Side-chain changes at the interface between a nanobody and a bacterial pyrophosphokinase

A phenylalanine followed by glycine and lysine, in a loop of the target, gives this binding site its most distinctive feature: an aromatic ring beside a positive charge. The target is 2-amino-4-hydroxy-6-hydroxymethyldihydropteridine pyrophosphokinase from an unclassified Bacteroides, an enzyme of folate biosynthesis; the sequence shown may be one domain of it. The binder is a nanobody. Structures and binding outcomes alike are computed, not measured: each outcome derives from interface scores on predicted structures.

Target sequence: MHSCFICIGSNTYSEKNMELARKELQRFFPDIVFGKEVETKPLLFRKNLTPFHNQTGRFHSSQSSEEIKRTCKQIERQAGRMPEDKSKEIVKLDIDLVQYDDFILKPEDMQRPYMKG
Starting nanobody sequence: QVQLVESGGGLVQAGGSLRLSCAASGNIRDYRIIGWYRQTPGSQRELVATIGYSPYNPAGNTNYVDSVKGRFTISGDNAKNTVYLQMSSLKPEDTAVYYCNLEQFNGGVVIVYNYWGQGTQVTVSS

Modelled complex:
């Protein structure tokens, strides 16, 4: 079993997409503990100033980090990501594996204020 | 501070059952994962089962390693701050020291407060 830490974000249909993420993540990772959902200002965005909703999760899994990443991408696709979304700064749903055991995979995400509680 | 007190270990014949308890006292947070781990001499501690709580999953969400799935059940009683491991169909290879672990978190889940019990011996004889 591996200790896993994920970060969830959405700035578009965020109530619906955050709920979708929670339901699907719990189905795939049954012991997941979700942190407090917070609203944050977008960083480095110029075109879309809609606030983000962010939430963290911790769970244990016997899967590899690559298998977990694939599951996260599958859930993201359910939110309906479109090719043009990136250029419009639309984030329907992002789910990132940020830590896997002692390995920090996304160190910038670990430093964001909402990660500190 | 948090203290964990384990109980319920002992000697049991193969095919038998035991129920381990982990009673937590002190400042218990709403965001936490309680795990049962086991260790044999010369090996690292391995996770056996987990139960996770937060305001989004207050009833407790559980997970198991494959080797115990269907034989062991983790459950909790939040009124008593106690987590149980019901072990059934015990095998000699289940012989180990069993440890309770509490990981609890601030709301952002970045800071982890980690606590261990002292362990309880489980011995399964053939």
């Amino acid at each position: 079993m591996h200790s896993c830490f994920i970060c969830i974000g959405s700035n578009t249909y965020s109530e619906k997409n955050m709920e979708l993420a929670r339901k699907e993540l719990q189905r795939f990772f049954p012991d997941i503990v979700f942190g407090k959902e917070v609203e944050t200002k977008p960083l480095l965005f110029r075109k879309n100033l809609t606030p983000f909703h962010n939430q963290t999760g911790r769970f244990h899994s016997s899967q590899s980090s690559e298998e977990i990443k694939r599951t996260c991408k599958q859930i993201e696709r359910q939110a309906g990501r479109m090719p043009e979304d990136k250029s419009k700064e639309i984030v329907k749903l992002d789910i990132d594996l940020v830590q896997y055991d002692d390995f920090i995979l996304k160190p910038e995400d670990m430093q964001r204020p909402y990660m500190k509680g | 501070q948090v203290q964990l007190v384990e109980s319920g270990g002992g000697l049991v014949q193969a095919g038998g059952s035991l129920r381990l308890s982990c009673a937590a006292s002190g400042n218990i947070r709403d965001y936490r994962i309680i795990g049962w781990y086991r260790q044999t001499p010369g090996s690292q501690r391995e996770l056996v089962a987990t139960i996770g709580y937060s305001p989004y999953n207050p009833a407790g969400n559980t997970n198991y390693v494959d080797s115990v799935k269907g034989r062991f059940t983790i459950s909790g009683d939040n009124a008593k701050n106690t987590v149980y491991l019901q072990m059934s169909s015990l095998k000699p290879e289940d012989t180990a020291v069993y440890y309770c672990n509490l990981e609890q978190f601030n709301g952002g889940v970045v800071i982890v407060y980690n606590y261990w019990g002292q362990g309880t011996q489980v011995t399964v004889s053939s």

Residues are numbered sequentially along each chain, not by an antibody scheme. The distinctive target residue is Phe34, in a loop that also supplies Asp31, Val33 and Lys36. Beside it lie target strand residues Phe5 and Gln55 to His60, and the C-terminal stretch from Tyr114 to Gly117. In the starting model, binder CDR1 residues Tyr31 and Ile33 and CDR2 residues Thr50 and Tyr56 cover the loop and its surroundings, while CDR3 residues Phe105, Val109 and Val110 lie against the strands. Each variant below is compared with the parent sequence, meaning the best design up to that point.

The first variant carries the mutation G107D, in CDR3. Its predicted affinity for the target increases, and it becomes the parent sequence. Gly107 of the binder only grazes target residues Gly35, Lys36 and Thr56. Asp107 lies against Lys36 and forms a backbone-to-backbone hydrogen bond with it. Elsewhere, binder Val110 loses its backbone pairing with target Met115, while Tyr31, Asn63 and Val109 each gain a contact. An acidic side chain plausibly suits the neighborhood of a basic lysine.

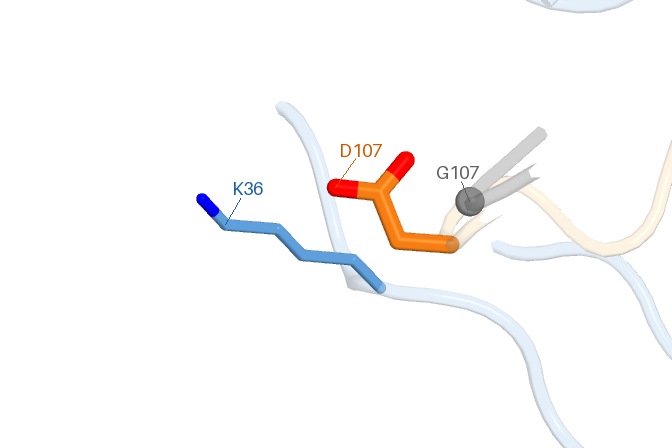
G107D in close-up, with the old side chain in gray, the new one in orange and target residue Lys36 in blue. Throughout, dashed lines are the polar contacts of just the one model drawn; some don't hold up in repeat predictions, and the text doesn't count them.

The next variant carries T50R, in CDR2. The mutation's predicted effect on the binder's hold on the target is a much looser one, and the parent sequence stays. Thr50 of the binder hydrogen-bonds to target Asp31 and also rests against His60. With Arg50 the model does not settle on a dependable arrangement, so no new contacts can be read. Arginine's charge could in principle suit Asp31, so its much greater size is the likelier problem.

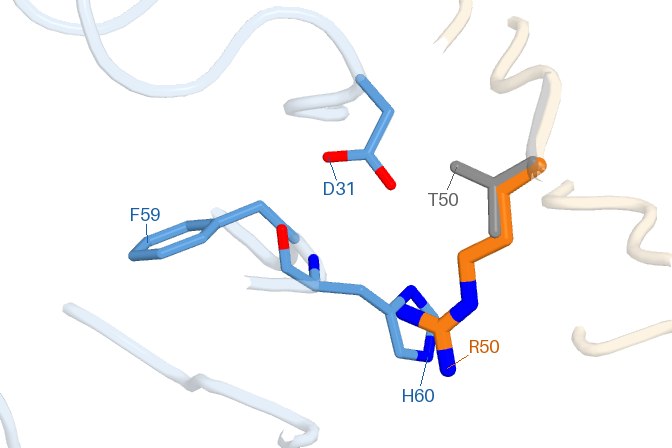
T50R laid onto the pose of the earlier design, with target residues Asp31, Phe59 and His60.

The mutation G108N is in CDR3, next to Asp107. The affinity it confers is predicted to exceed that of the parent sequence, which it replaces. The backbone of binder residue 108 hydrogen-bonds to target Thr56 both before and after the change. The asparagine side chain adds hydrogen bonds to the backbone of target Tyr114 and Lys116. Val109 gains contacts with Thr56 and Gly57, and Ile111 with Gly117, while Val110 leaves Lys116. The likely benefit is a polar side chain that can pair with exposed backbone groups, which glycine cannot do.

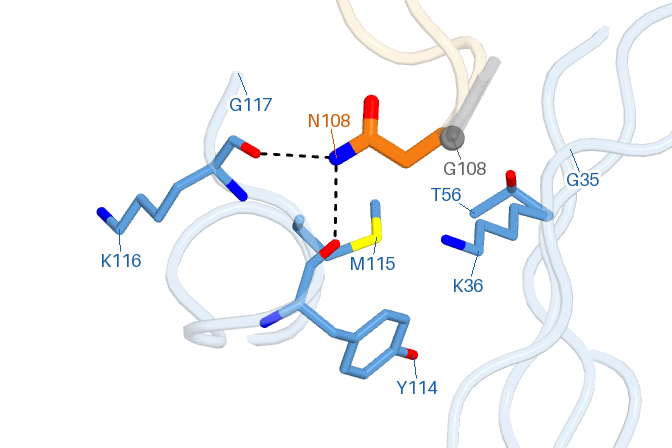
G108N in close-up, with target residues Gly35, Lys36, Thr56, Tyr114, Met115, Lys116 and Gly117.

The mutation G52D falls in CDR2. The bottom line is much poorer predicted binding, and the parent sequence is kept. Gly52 of the binder sits close to target residues Asp31 and Val33 with little real contact. The model of the Asp52 variant gives no reliable placement to interpret. The site probably has little room for a side chain, and an acid near Asp31 would also meet like charge.

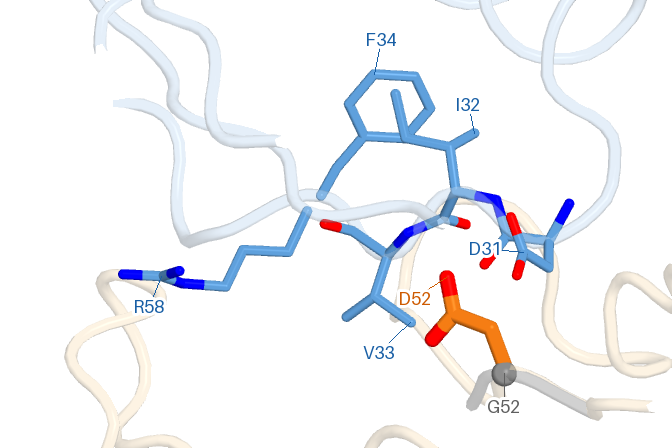
G52D laid onto the pose of the earlier design, with target residues Asp31, Ile32, Val33, Phe34 and Arg58.

Y56D changes a CDR2 tyrosine. The mutation is predicted to leave the stability of the complex about the same, and the parent sequence is retained. Tyr56 of the binder lies against target Arg22 and Phe34, and its side chain hydrogen-bonds to Gln55 and to the backbone of Glu37. Asp56 holds none of these contacts steadily. Binder Ile33 gains Arg58, whereas Phe105 loses Val33 and Val112 loses Arg58. These losses would suggest a weaker complex, so the contacts do not explain the result.

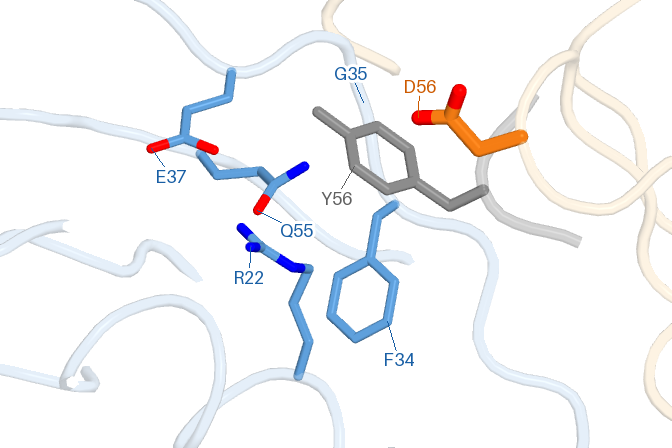
Y56D in close-up, with target residues Arg22, Phe34, Gly35, Glu37 and Gln55.

The next variant combines F105L and V110G, both in CDR3. Its predicted affinity for the target decreases, and the parent sequence stands. Phe105 of the binder packs against target Val33 and Arg58, which Leu105 only grazes. Val110 covers Phe5 and Met115 and hydrogen-bonds to Arg58 through its backbone; Gly110 keeps only a marginal approach to Arg58. Binder Tyr31 also withdraws from Val33 and Phe34. Both mutations remove nonpolar bulk, a plausible cause of the loss, but their shares cannot be separated.

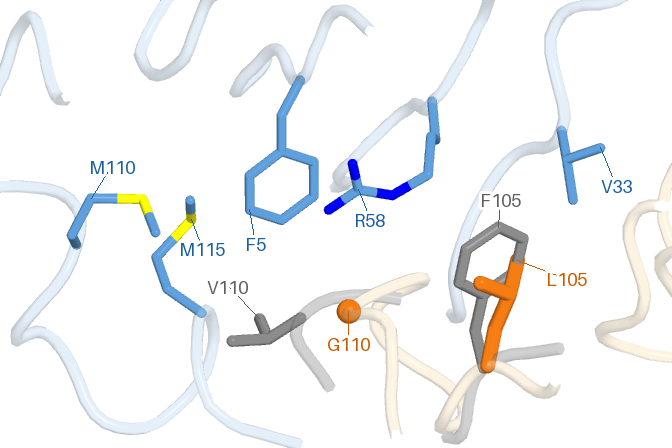
V110G and F105L in close-up, with target residues Phe5, Val33, Arg58, Met110 and Met115.

Y53R is another CDR2 mutation. Its predicted effect on the binder's hold on the target is neither tighter nor looser to any clear degree, and the parent sequence remains. Tyr53 of the binder makes only marginal contact with target Val33, and so does Arg53. Away from the mutation, binder Val65 loses its contact with target Met1. With so little contact at stake, a small effect is unsurprising.

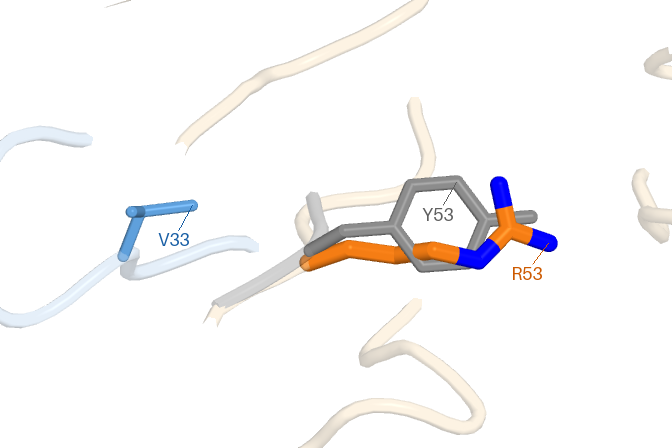
Y53R in close-up, with target residue Val33.

I33P alters CDR1. The affinity it confers is predicted to trail that of the parent sequence by a wide margin, and it is not carried forward. Ile33 of the binder packs against target residues Val33 and His60. The Pro33 model offers no trustworthy contacts. Proline is rigid and probably disturbs the local backbone as well as replacing the isoleucine side chain.

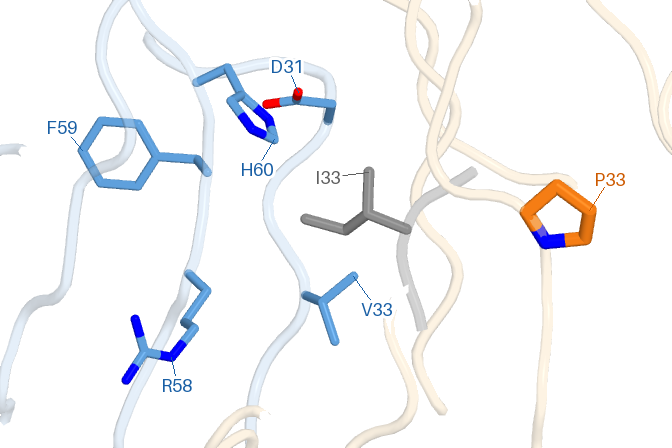
I33P laid onto the pose of the earlier design, with target residues Asp31, Val33, Arg58, Phe59 and His60.

The next variant joins Y53I and S54G, neighbors in CDR2. The bottom line is improved predicted binding, and the pair enters the parent sequence. Tyr53 of the binder makes slight contact with target Val33, and Ile53 does the same. Ser54 skims Val33 and Phe34, while Gly54 reaches only Val33. Binder Asn61 also loses a hydrogen bond to target Gln26. Nothing in these contacts accounts for the gain, and the two mutations cannot be credited separately.

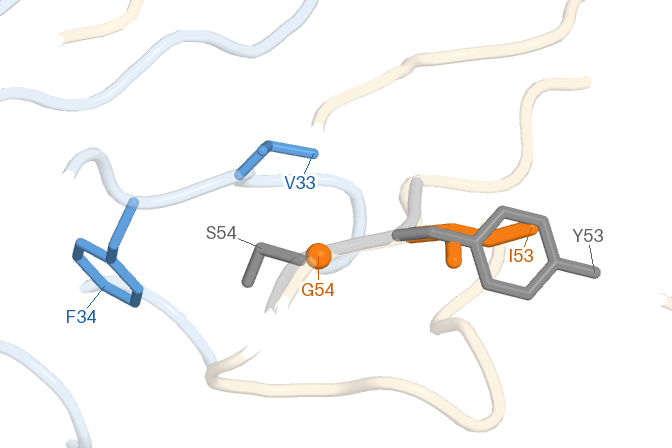
S54G and Y53I in close-up, with target residues Val33 and Phe34.

I111D places an acid near the end of CDR3. The mutation is predicted to leave the complex with the target essentially unchanged in stability, and the parent sequence is kept. Ile111 of the binder packs against target Gly117; Asp111 makes no lasting contact. The side chain of binder Asn108 shifts its hydrogen bond from the backbone of Lys116 to that of Met115. The isoleucine contact is probably too minor for its loss to matter.

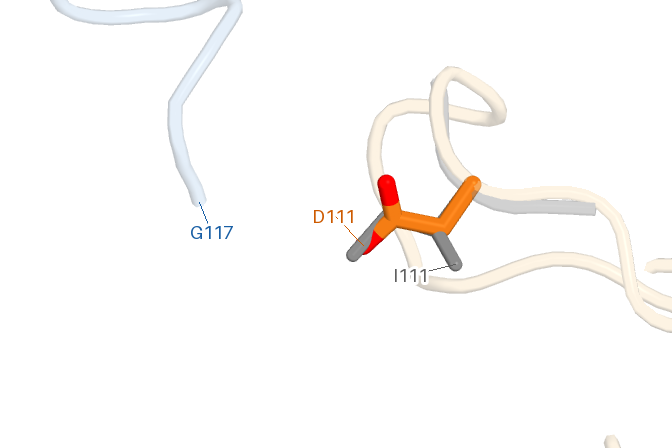
I111D in close-up, with target residue Gly117.

Y56I returns to the CDR2 tyrosine. Predicted affinity for the target is maintained, at about the parent level, and the parent sequence does not change. Ile56 keeps the binder's contact with target Phe34 but gives up Arg22 and the hydrogen bond to Gln55. As with Y56D, lost contacts bring no clear penalty, which suggests that this side chain contributes little to the predicted affinity.

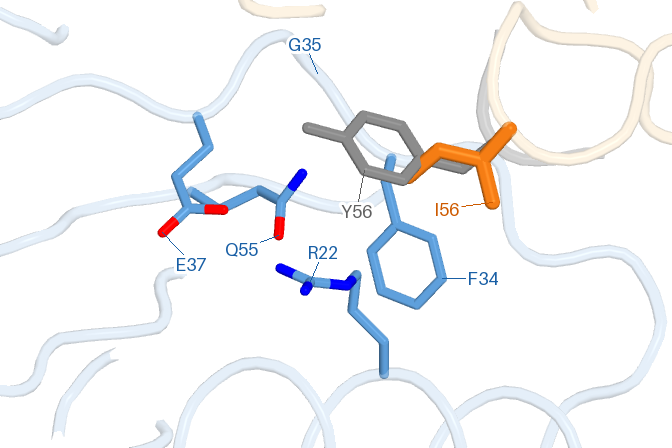
Y56I in close-up, with target residues Arg22, Phe34, Gly35, Glu37 and Gln55.

The next variant combines G52M in CDR2 with I111M in CDR3. Their joint effect on the binder's hold on the target is predicted to be much looser, and the parent sequence stays. Met52 gains packing on target Asp31, Ile32 and Val33, and Met111 retains Gly117. However, binder Leu47 loses His60, and both Thr50 and Asn63 lose Asp31. A bulky side chain at position 52 may push its neighbors out of place. The pair does not isolate either mutation, though G52D alone also fares far worse.

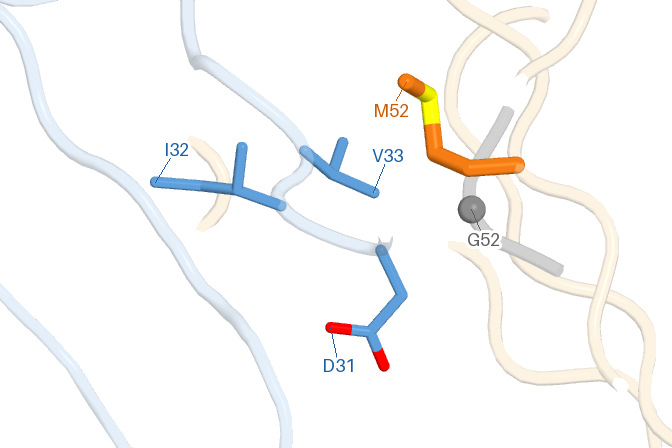
G52M in close-up, with target residues Asp31, Ile32 and Val33.

I33V and G54A come together, in CDR1 and CDR2. The affinity they confer is predicted to trail that of the parent sequence, which is retained. Ile33 of the binder packs against target Val33, Arg58 and His60; the binder's new Val33 keeps only His60. Ala54, like Gly54, makes slight contact with target Val33. Asp107 gains a salt bridge with Lys36, but Tyr31 loses Phe34, and Tyr56 exchanges Arg22 and Gln55 for a hydrogen bond to the backbone of Phe34. The shorter valine may simply reach less of the target, although a contribution from G54A cannot be excluded.

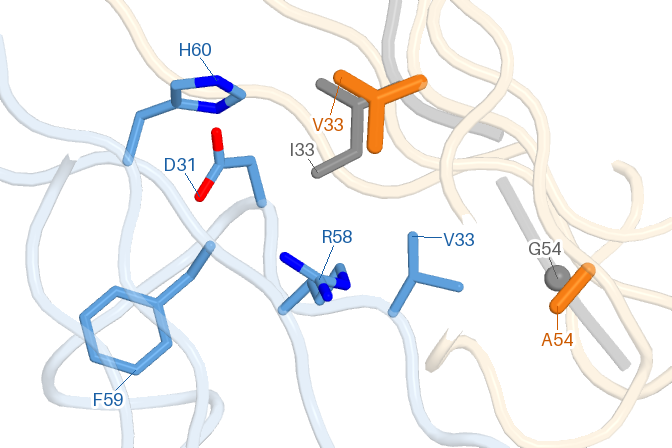
I33V and G54A in close-up, with target residues Asp31, Val33, Arg58, Phe59 and His60.

Y56N in CDR2 is paired with F105A in CDR3. The bottom line is much poorer predicted binding, and the parent sequence holds. Asn56 retains the binder's contact with target Phe34 and its hydrogen bond to Gln55, losing only Arg22. Ala105 loses both Val33 and Arg58. Binder Asn61 regains a hydrogen bond to Gln26. The pair is not separated here, but the mild results of Y56D and Y56I make the loss of aromatic bulk at position 105 the likelier cause.

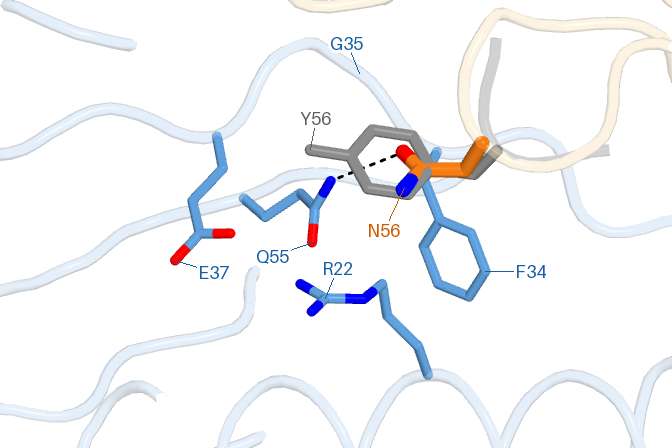
Y56N in close-up, with target residues Arg22, Phe34, Gly35, Glu37 and Gln55.

F105G tests position 105 alone. The mutation is predicted to destabilize the complex with the target strongly, and the parent sequence stays. The packing of binder Phe105 on target Val33 and Arg58 disappears, and binder Glu103 loses its hydrogen bond to His60. Glycine has no side chain to fill the space left by the ring, a likely reason for the drop.

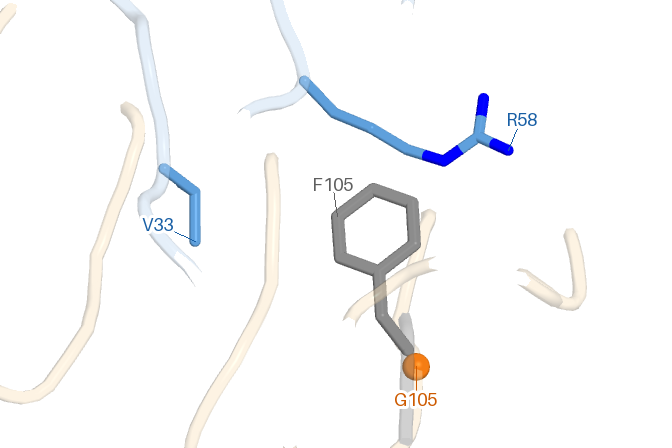
F105G in close-up, with target residues Val33 and Arg58.

F105S puts a small polar residue at the same position. Predicted affinity for the target decreases, though less severely than with glycine, and the parent sequence is unchanged. Ser105 makes no stable contact with target Val33 or Arg58. Asp107 gains packing on Lys36 and Asn108 a hydrogen bond to the backbone of Met115, while Ile111 loses Gly117. These gains evidently do not make up for the missing aromatic side chain.

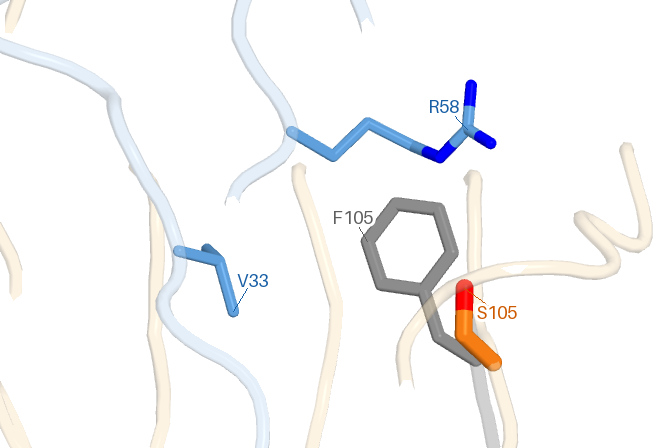
F105S in close-up, with target residues Val33 and Arg58.

The best design overall is therefore the parent sequence carrying G107D, G108N, Y53I and S54G. It is predicted to bind far better than the starting nanobody, and its interface is modelled with confidence.

Final nanobody sequence: QVQLVESGGGLVQAGGSLRLSCAASGNIRDYRIIGWYRQTPGSQRELVATIGIGPYNPAGNTNYVDSVKGRFTISGDNAKNTVYLQMSSLKPEDTAVYYCNLEQFNDNVVIVYNYWGQGTQVTVSS

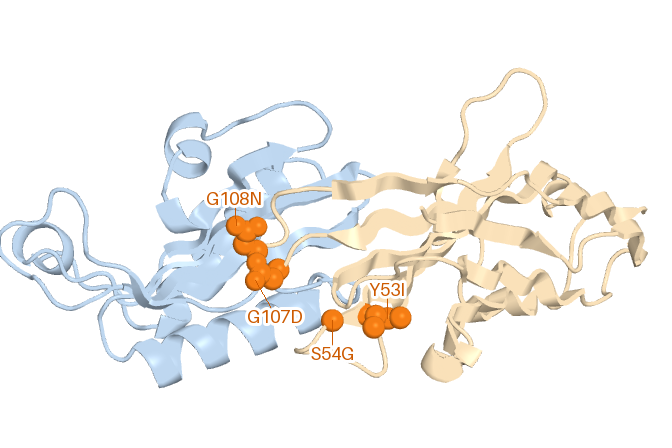
The whole final complex, with the target in pale blue, the binder in pale orange and the side chains that differ from the start as orange spheres.

For this target, the predictions favor a large aromatic side chain at binder position 105, against target Val33 and Arg58. Every replacement there fares worse: glycine and serine alone, leucine and alanine alongside other mutations. They also favor isoleucine at position 33, near target Val33, Arg58 and His60; proline is strongly disfavored, and valine appears weaker, though it was tested only with G54A. Near target Asp31, position 50 suits a small polar threonine better than arginine, and position 52 is best left as glycine, with the evidence against methionine coming from a paired variant. In CDR3, an acid at position 107 beside Lys36 and an asparagine at 108, facing the backbone of the C-terminal stretch, are both favored. Isoleucine at 53 and glycine at 54 are supported only as a pair. Positions 56 and 111 tolerate change, so they offer room for adjusting other properties. What the predictions advise against is shrinking the residue at 105, crowding positions 50 and 52, and placing proline at 33.